Nanobody variants against a Longispora fulva protein

The target is the ParB/Sulfiredoxin domain-containing protein of Longispora fulva.

Target sequence: MMSEVFMLGPFLYPIAAALRVIEESEREPQPVSVYRAAVNAGILTLAGAWVEPPPGNVDRERAMEVDLTKPIIVMQLDRATMVIADGRHRLVKACVLGVRELPGYLLTAEEAESIKCLIAVEEG

Starting nanobody, numbered sequentially like the target: QVQLQESGGGLVQAGGSLRLSCVASGRTFSDDAVVWFRQAPGKERKFVAAIHGEDTEYAESVKGRFTISRDNAKNTVHLQMNSLKPEDTAVYYCHSFNRKTFKTYWGKGTQVTVSS

Folding the sequences together gives this model.
Amino acid sequence: MMSEVFMLGPFLYPIAAALRVIEESEREPQPVSVYRAAVNAGILTLAGAWVEPPPGNVDRERAMEVDLTKPIIVMQLDRATMVIADGRHRLVKACVLGVRELPGYLLTAEEAESIKCLIAVEEG
Amino acid sequence: QVQLQESGGGLVQAGGSLRLSCVASGRTFSDDAVVWFRQAPGKERKFVAAIHGEDTEYAESVKGRFTISRDNAKNTVHLQMNSLKPEDTAVYYCHSFNRKTFKTYWGKGTQVTVSS
């Protein structure tokens, strides 16, 4: 939890901040399509084939150790862009096991913007 | 109660073959994902192979040598292990995973020992 971040370009999104938004709103997790989420995370192609090499540090063998009941975190960054902020290993395990849906929290674009940080860049 | 029973383990020379079976009693697991894991002495349990429906997945270290298959009529999943190496020595566990409820079951394991 501490020090966990999702990074995109010059921005980072602290997972602890996302969890506070979720907790304060008292929202319940919603079903998230594994196929759609896995494609959005770069885990699967549109055809459903595994992307090789796997994105980030996700290893299919290590993913088998995670708990699928723990909701993933999805952020809608704008109308066209949805990202998986947390839960890539859960998505990999779900793909391996043929699970079609996972519990997930969806942050709106406004909520994602509220937690977004600029990675500090020293430019004069 | 639900029970998974592995069988087919044993001692085999390197290069040899074994066929493991996992039979469920107490429920039909034809719609479950079934996974083989293995655990070598002093090591963490590691993924070997999975089957759900007709789709299969394999750990890289066993691709081309191991084949997972399912016989739904007998409520059984098999792991055919060919070209065995000493590194394959482990206790092999059958694990079933209900894809709707996320409820899981584990077998007690079967020992595979590959001598050089």

All structures and effects on binding here are computed, not measured.

1. Is predicted binding lower or higher after swapping the binder's His52 to Asn, Glu54 to Gly and Phe102 to Arg? Result: Much lower. His52 in CDR2 rests against the target's Leu97 and Gly98, and Phe102 in CDR3 covers its Leu68, Thr69, Val99 and Leu102; Glu54 has no lasting contact. The variant has no reliable pose. A charge on that mostly oily patch is a plausible cost, though the swaps cannot be separated. The starting sequence remains the working design.

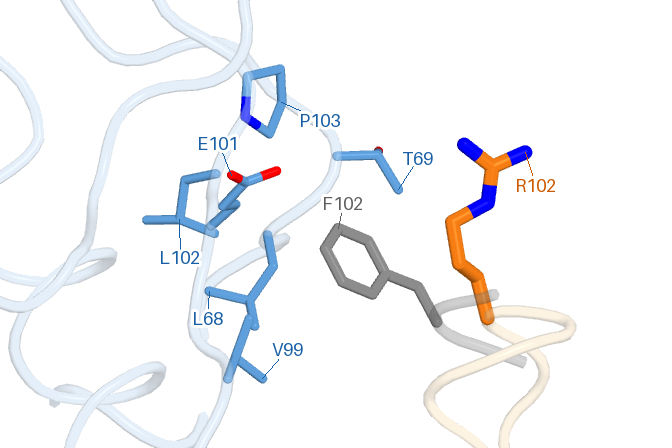
Phe102 to Arg, overlaid on the earlier pose near the target's Leu68, Val99 and Leu102, with the old side chain gray, the new one orange and target residues blue. The close-ups each come from a single predicted structure, whose polar contacts are dashed; the text goes by what most predictions agree on, which may be fewer bonds.

2. Is modelled binding preserved, improved or reduced following His52 to Tyr and Phe97 to Leu in the binder? Result: Sharply reduced. The binder's Phe97, in CDR3, lies against the target's Leu68, Leu97 and Val99. Leucine offers less surface there, while tyrosine needs more room than histidine. Either could explain why the variant finds no convincing placement, and both are dropped.

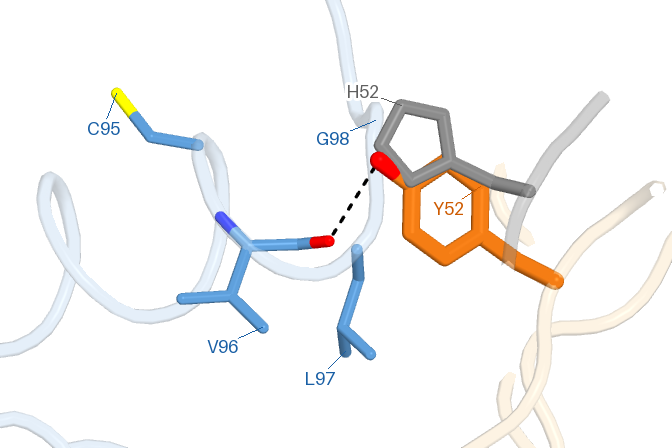
His52 to Tyr beside the target's Val96, Leu97 and Gly98.

3. If the binder's Phe29 became Ile and Asp55 became Asn, would predicted binding suffer? Result: No, it would improve. Neither position, in CDR1 and CDR2 respectively, steadily touches the target before or after. A salt bridge appears elsewhere, between the binder's Glu44 and the target's Arg62, but the contacts do not show how either swap helps. This variant becomes the working design.

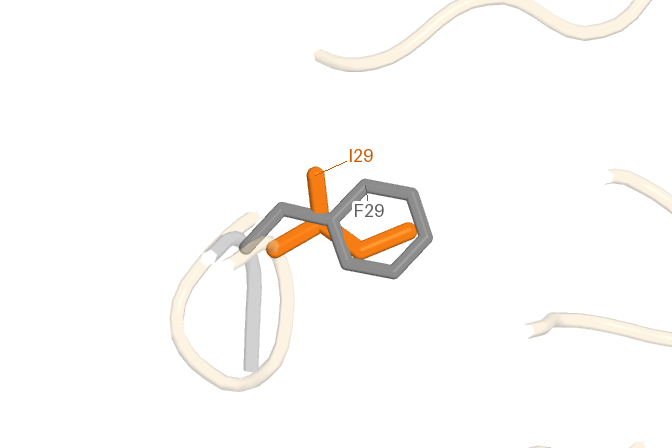
Phe29 to Ile, with no target residue close enough to draw.

4. What does swapping the binder's Asn98 to Asp do to computed binding strength? Result: It is essentially unaffected. This CDR3 position makes no regular contact in either form. The binder's Glu44 loses its bridge to the target's Arg62, which suggests that the bridge matters little. The working design stands.

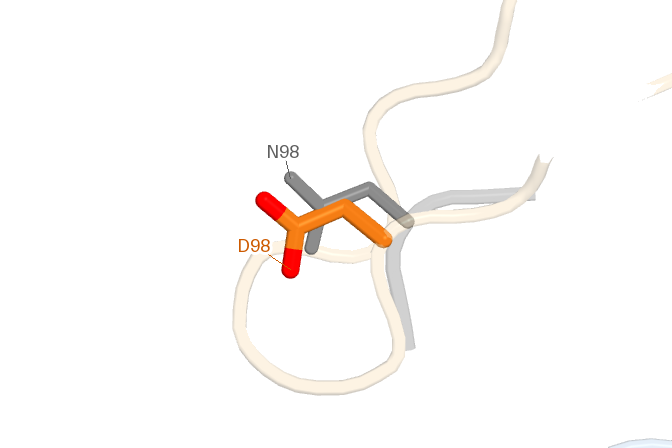
Asn98 to Asp, with no target residue nearby.

5. Is expected binding lower or higher after the binder's Thr104 to Ser? Result: Neither; it is about the same. The swap removes a methyl group from a CDR3 residue that stays clear of the target, so there is apparently little to lose. It is not adopted.

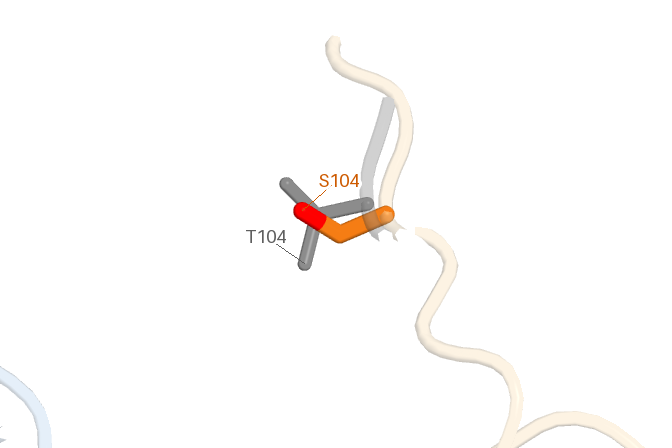
Thr104 to Ser, with no target residue in range.

6. Is predicted binding preserved, improved or reduced following the binder's Phe97 to Trp? Result: Greatly reduced. In the working design this phenyl ring nestles against the target's Leu68 and Leu97; with tryptophan, no dependable pose emerges. Both side chains are aromatic and hydrophobic, so the likely trouble is fitting the larger double ring. Phenylalanine stays.

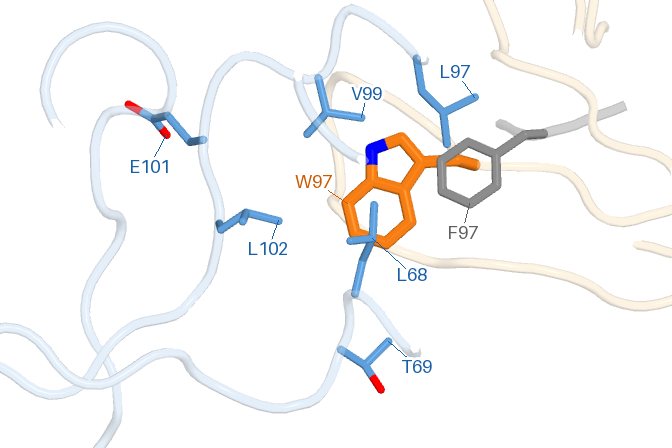
Phe97 to Trp among the target's Leu68, Leu97 and Val99.

7. If the binder took Val35 to Phe, Ala59 to Ser and Arg99 to Phe, would modelled binding suffer? Result: Yes, badly. Val35 meets the target's Met64, Ala59 meets its Glu61, and Arg99 lies along its Gly98 and Val99, hydrogen bonding to the Gly98 backbone. Phenylalanine cannot supply that bond and may crowd position 35. With no settled pose, blame cannot be assigned, and nothing is kept.

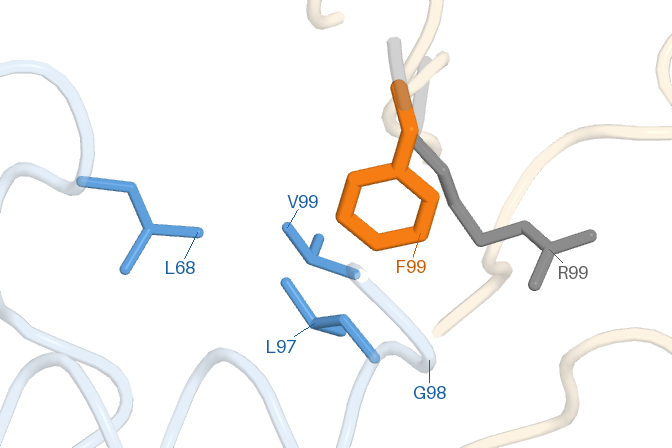
Arg99 to Phe, overlaid on the earlier pose by the target's Gly98 and Val99.

8. How do the binder's Ala33 to Val and Phe102 to Trp affect predicted binding strength? Result: It falls steeply. Ala33 in CDR1 touches the target's Leu97, and Phe102 sits on its Leu68, Thr69, Val99 and Pro103. Both swaps add bulk where the surfaces already meet, which may be why the variant cannot be placed with confidence. Both are discarded.

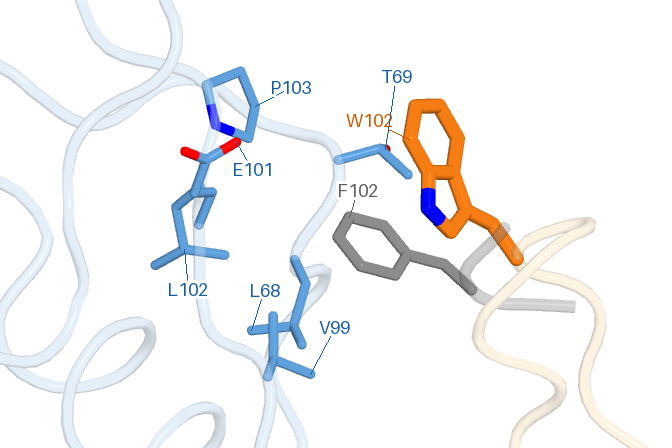
Phe102 to Trp, overlaid on the earlier pose near the target's Leu68, Val99 and Pro103.

9. Is computed binding lower or higher after the binder's His52 to Tyr alone? Result: Far lower. Histidine fits against the target's Leu97 and Gly98, whereas the tyrosine variant has no trustworthy pose. The longer ring probably lacks room so near the target's backbone. This swap could by itself account for the loss in variant 2, and histidine stays.

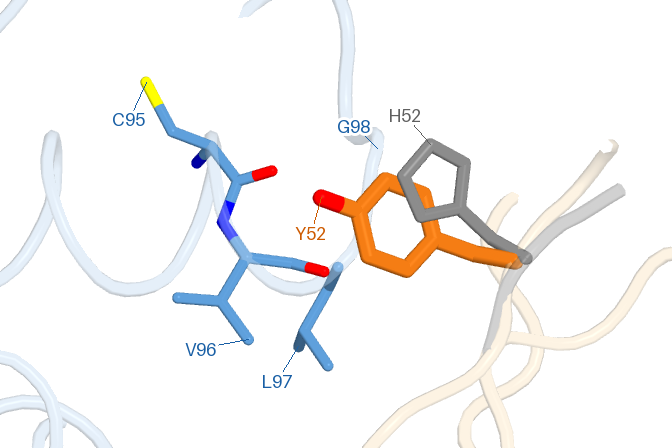
His52 to Tyr, overlaid on the earlier pose at the target's Leu97 and Gly98.

10. Is expected binding preserved, improved or reduced following the binder's Gly53 to Asp? Result: Improved. Neither residue holds a contact with the target. Elsewhere, the binder's Arg99 gains a hydrogen bond to the backbone of the target's Leu97, while the bridge from binder Glu44 to target Arg62 disappears. Replacing a flexible glycine may steady CDR2, next to His52, though that is only an inference. Asp53 joins the working design.

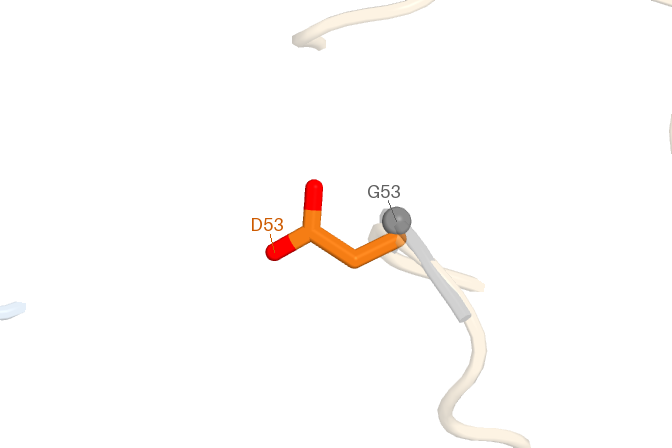
Gly53 to Asp, with no target residue close enough to show.

11. If the binder took Ala59 to Leu, Arg99 to Asp and Phe102 to Arg, would predicted binding suffer? Result: Yes, severely. Arg99 sits close to the target's like-charged Arg100, so an acid might seem attractive. But aspartate cannot donate its hydrogen bonds to the target's Leu97 and Gly98 backbone. Meanwhile position 102 trades a hydrophobic ring for a charge, and position 59 grows beside the target's Glu61. No credible pose remains, and the set is rejected.

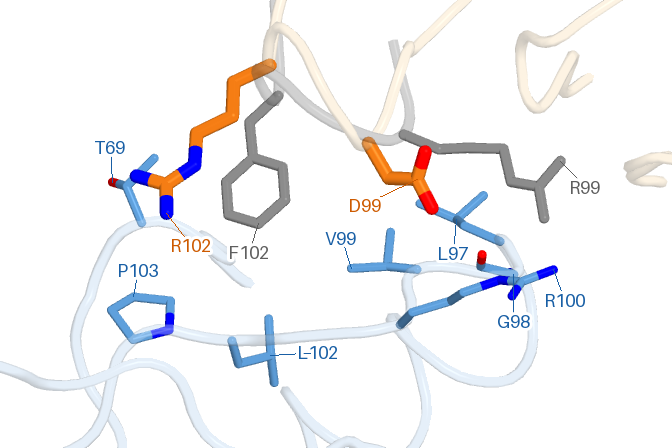
Phe102 to Arg and Arg99 to Asp, overlaid on the earlier pose near the target's Gly98, Val99 and Arg100.

12. What is the impact on modelled binding strength of the binder's Val35 to Gly, Glu57 to Asp and Arg99 to Tyr? Result: It decreases greatly. Glycine removes the side chain touching the target's Met64, aspartate shortens the one reaching its Val96, and tyrosine replaces the backbone-bonding arginine. Any of these might leave the pose as uncertain as it is. The working design is unchanged.

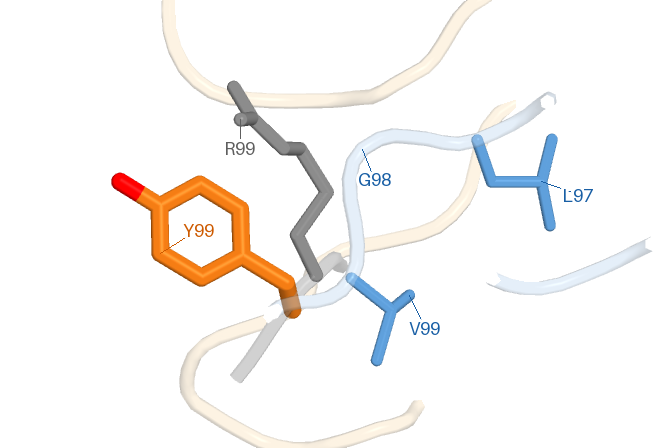
Arg99 to Tyr, overlaid on the earlier pose beside the target's Leu97, Gly98 and Val99.

13. Is predicted binding lower or higher after the binder's Thr104 to Ser, now with Asp53 present? Result: Neither; it is much the same. Once again, neither side chain keeps in touch with the target, and the working design retains threonine.

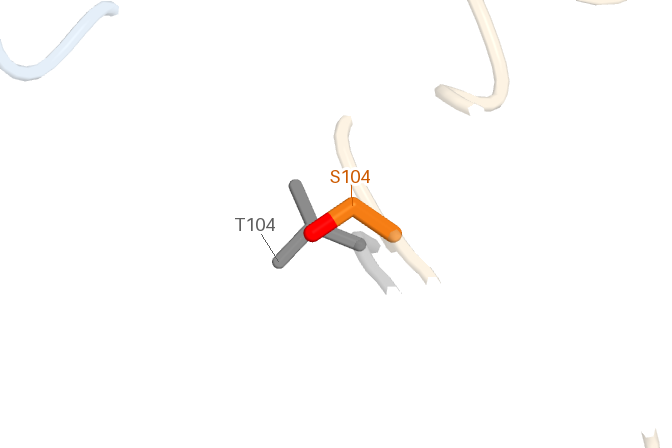
Thr104 to Ser, with no target residue within drawing distance.

14. Is computed binding preserved, improved or reduced following the binder's Ala33 to Pro, Phe97 to Met and Arg99 to Lys? Result: Heavily reduced. All of these positions meet the target's Leu97. Proline constrains the backbone, methionine replaces a flat ring with a flexible chain, and lysine keeps arginine's charge without its broad hydrogen-bonding group. The variant has no clear pose to tell these effects apart, and it is set aside.

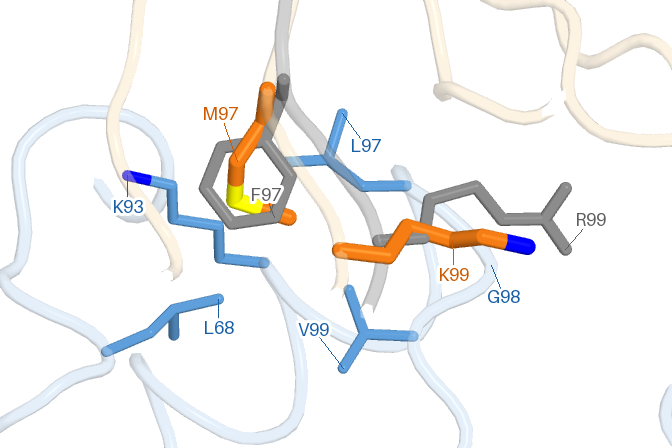
Phe97 to Met and Arg99 to Lys near the target's Leu68, Leu97, Gly98 and Val99.

15. If the binder's Phe97 became Leu and Arg99 became Tyr, would expected binding suffer? Result: Yes, a great deal. The pair gives up the ring lying on the target's Leu68, Leu97 and Val99, along with the arginine that bonds to its backbone. No firm placement is found. Neither swap has been tried alone, so either may be responsible, and neither is kept.

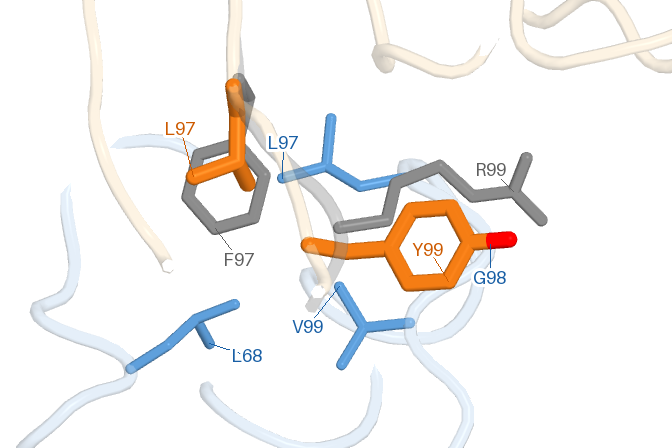
Arg99 to Tyr and Phe97 to Leu, overlaid on the earlier pose by the target's Leu68, Leu97 and Val99.

16. How does predicted binding strength respond to the binder's His52 to Met, Glu57 to Arg and Phe97 to Tyr? Result: It drops sharply. The swaps remove the ring beside the target's Gly98, reverse a charge by its Val96, and bring a hydroxyl to the oily surface around its Leu68. Each is a possible reason for the lack of a reliable pose. None goes forward.

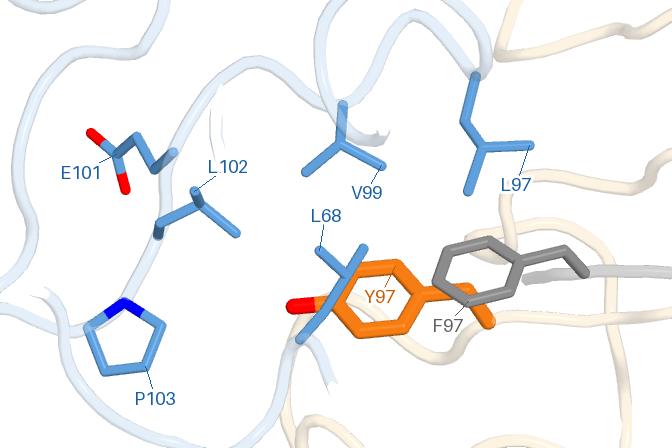
Phe97 to Tyr among the target's Leu68, Leu97 and Val99.

17. Is modelled binding lower or higher after the binder's Asn98 to Asp, Arg99 to Thr and Thr104 to Ser? Result: Higher. The pose shifts. Thr99 rests on the target's Val99, giving up arginine's backbone bonds but also its repulsion from the target's Arg100. Ser104 grazes the target's Thr69, and Asp98 makes no steady contact. The binder's His52 now hydrogen bonds to the backbone of target Leu97, its Ala50 settles against that leucine, and its Phe47 gains a backbone hydrogen bond with target Glu65. Binder Ala33 and Val35 slip away from target Leu97 and Met64, and binder Glu44 leaves the like-charged Glu65. The swaps at 98 and 104 were neutral separately, which hints at Thr99, but no variant isolates it. All three enter the working design.

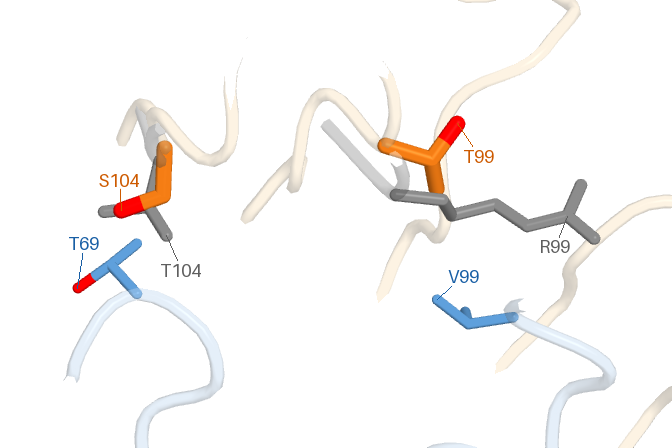
Arg99 to Thr and Thr104 to Ser by the target's Val99 and Thr69, with the old binder laid onto the new pose.

18. Is predicted binding preserved, improved or reduced following the binder's Ala33 to Pro and Ser104 to Val? Result: Strongly reduced. Both positions make fuller contact, Pro33 with the target's Leu97 and Val99, and Val104 with its Thr69. Yet in CDR2, the binder's Ala50 and Asn55 lose their packing on target Leu97, and its His52 loses target Val99. The added bulk may prop that loop away, so the swaps are dropped.

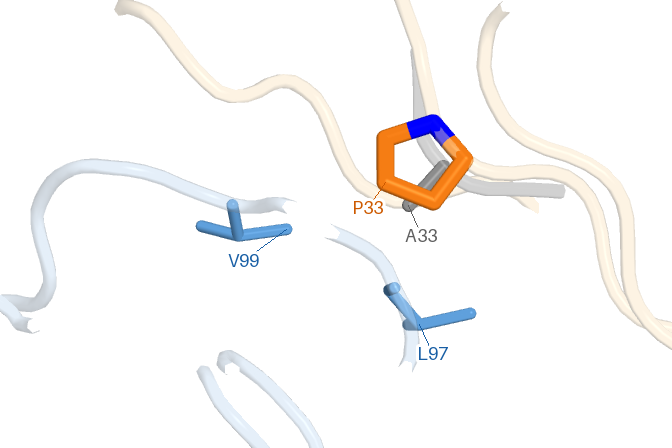
Ala33 to Pro next to the target's Leu97 and Val99.

19. If the binder's Phe102 became Tyr and Ser104 became Arg, would computed binding suffer? Result: Yes, greatly. The binder adopts a different pose. Phe102 had covered the target's Pro31, Glu101, Leu102 and Pro103; Tyr102 lies on its Gly98 and Arg100 instead. Arg104 leaves the target's Thr69 and hydrogen bonds to its Ala47 backbone. These contacts seem a poor exchange, whichever swap drives the move, and neither is kept.

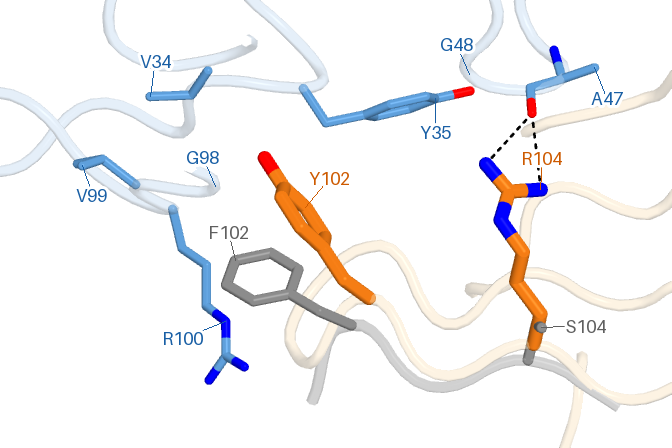
Phe102 to Tyr and Ser104 to Arg near the target's Ala47, Gly98 and Arg100, with the old binder laid onto the new pose.

The best design overall is variant 17, which carries Phe29 to Ile, Gly53 to Asp, Asp55 to Asn, Asn98 to Asp, Arg99 to Thr and Thr104 to Ser. It has a confidently modelled interface and is predicted to bind far better than the start.

Final sequence: QVQLQESGGGLVQAGGSLRLSCVASGRTISDDAVVWFRQAPGKERKFVAAIHDENTEYAESVKGRFTISRDNAKNTVHLQMNSLKPEDTAVYYCHSFDTKTFKSYWGKGTQVTVSS

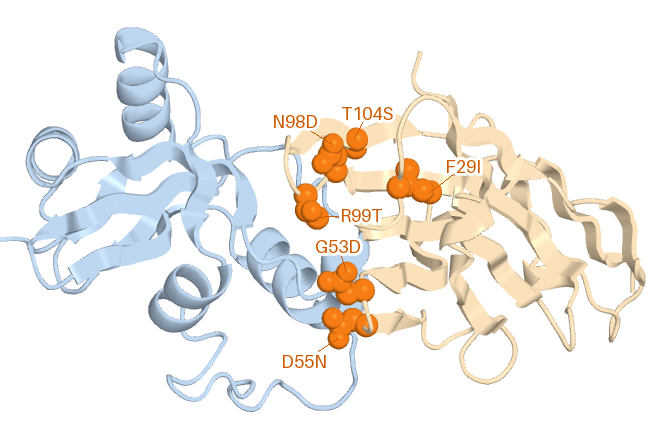
The final complex, with the target pale blue, the binder pale orange and the side chains that differ from the start as orange spheres.

What, then, does this target want? The predictions favor snug hydrophobic cover with hydrogen bonds to its backbone. In CDR3, they favor Phe97 on the target's Leu68 and Thr69, Phe102 on its strand from Glu101 to Pro103, and a compact, uncharged Thr99 on its Val99. In CDR2, a small Ala50 and the polar His52 and Asn55 surround the target's Leu97, the latter two bonding to its backbone, while an acidic Glu57 pairs with its Arg60. The framework's Phe47 and Glu60 meet the target's helix, Phe47 covering Met64 and making a backbone hydrogen bond with Glu65, and Glu60 making one with Glu61.

The predictions disfavor larger rings at binder positions 52 and 97, each costly alone. Replacing Phe102 or enlarging Ala33 also goes with large losses, though only ever alongside other swaps. They favor preserving the close fit around the target's Leu97 over adding contacts at its expense, and they leave room for gains from positions that do not touch the target, such as Asp53.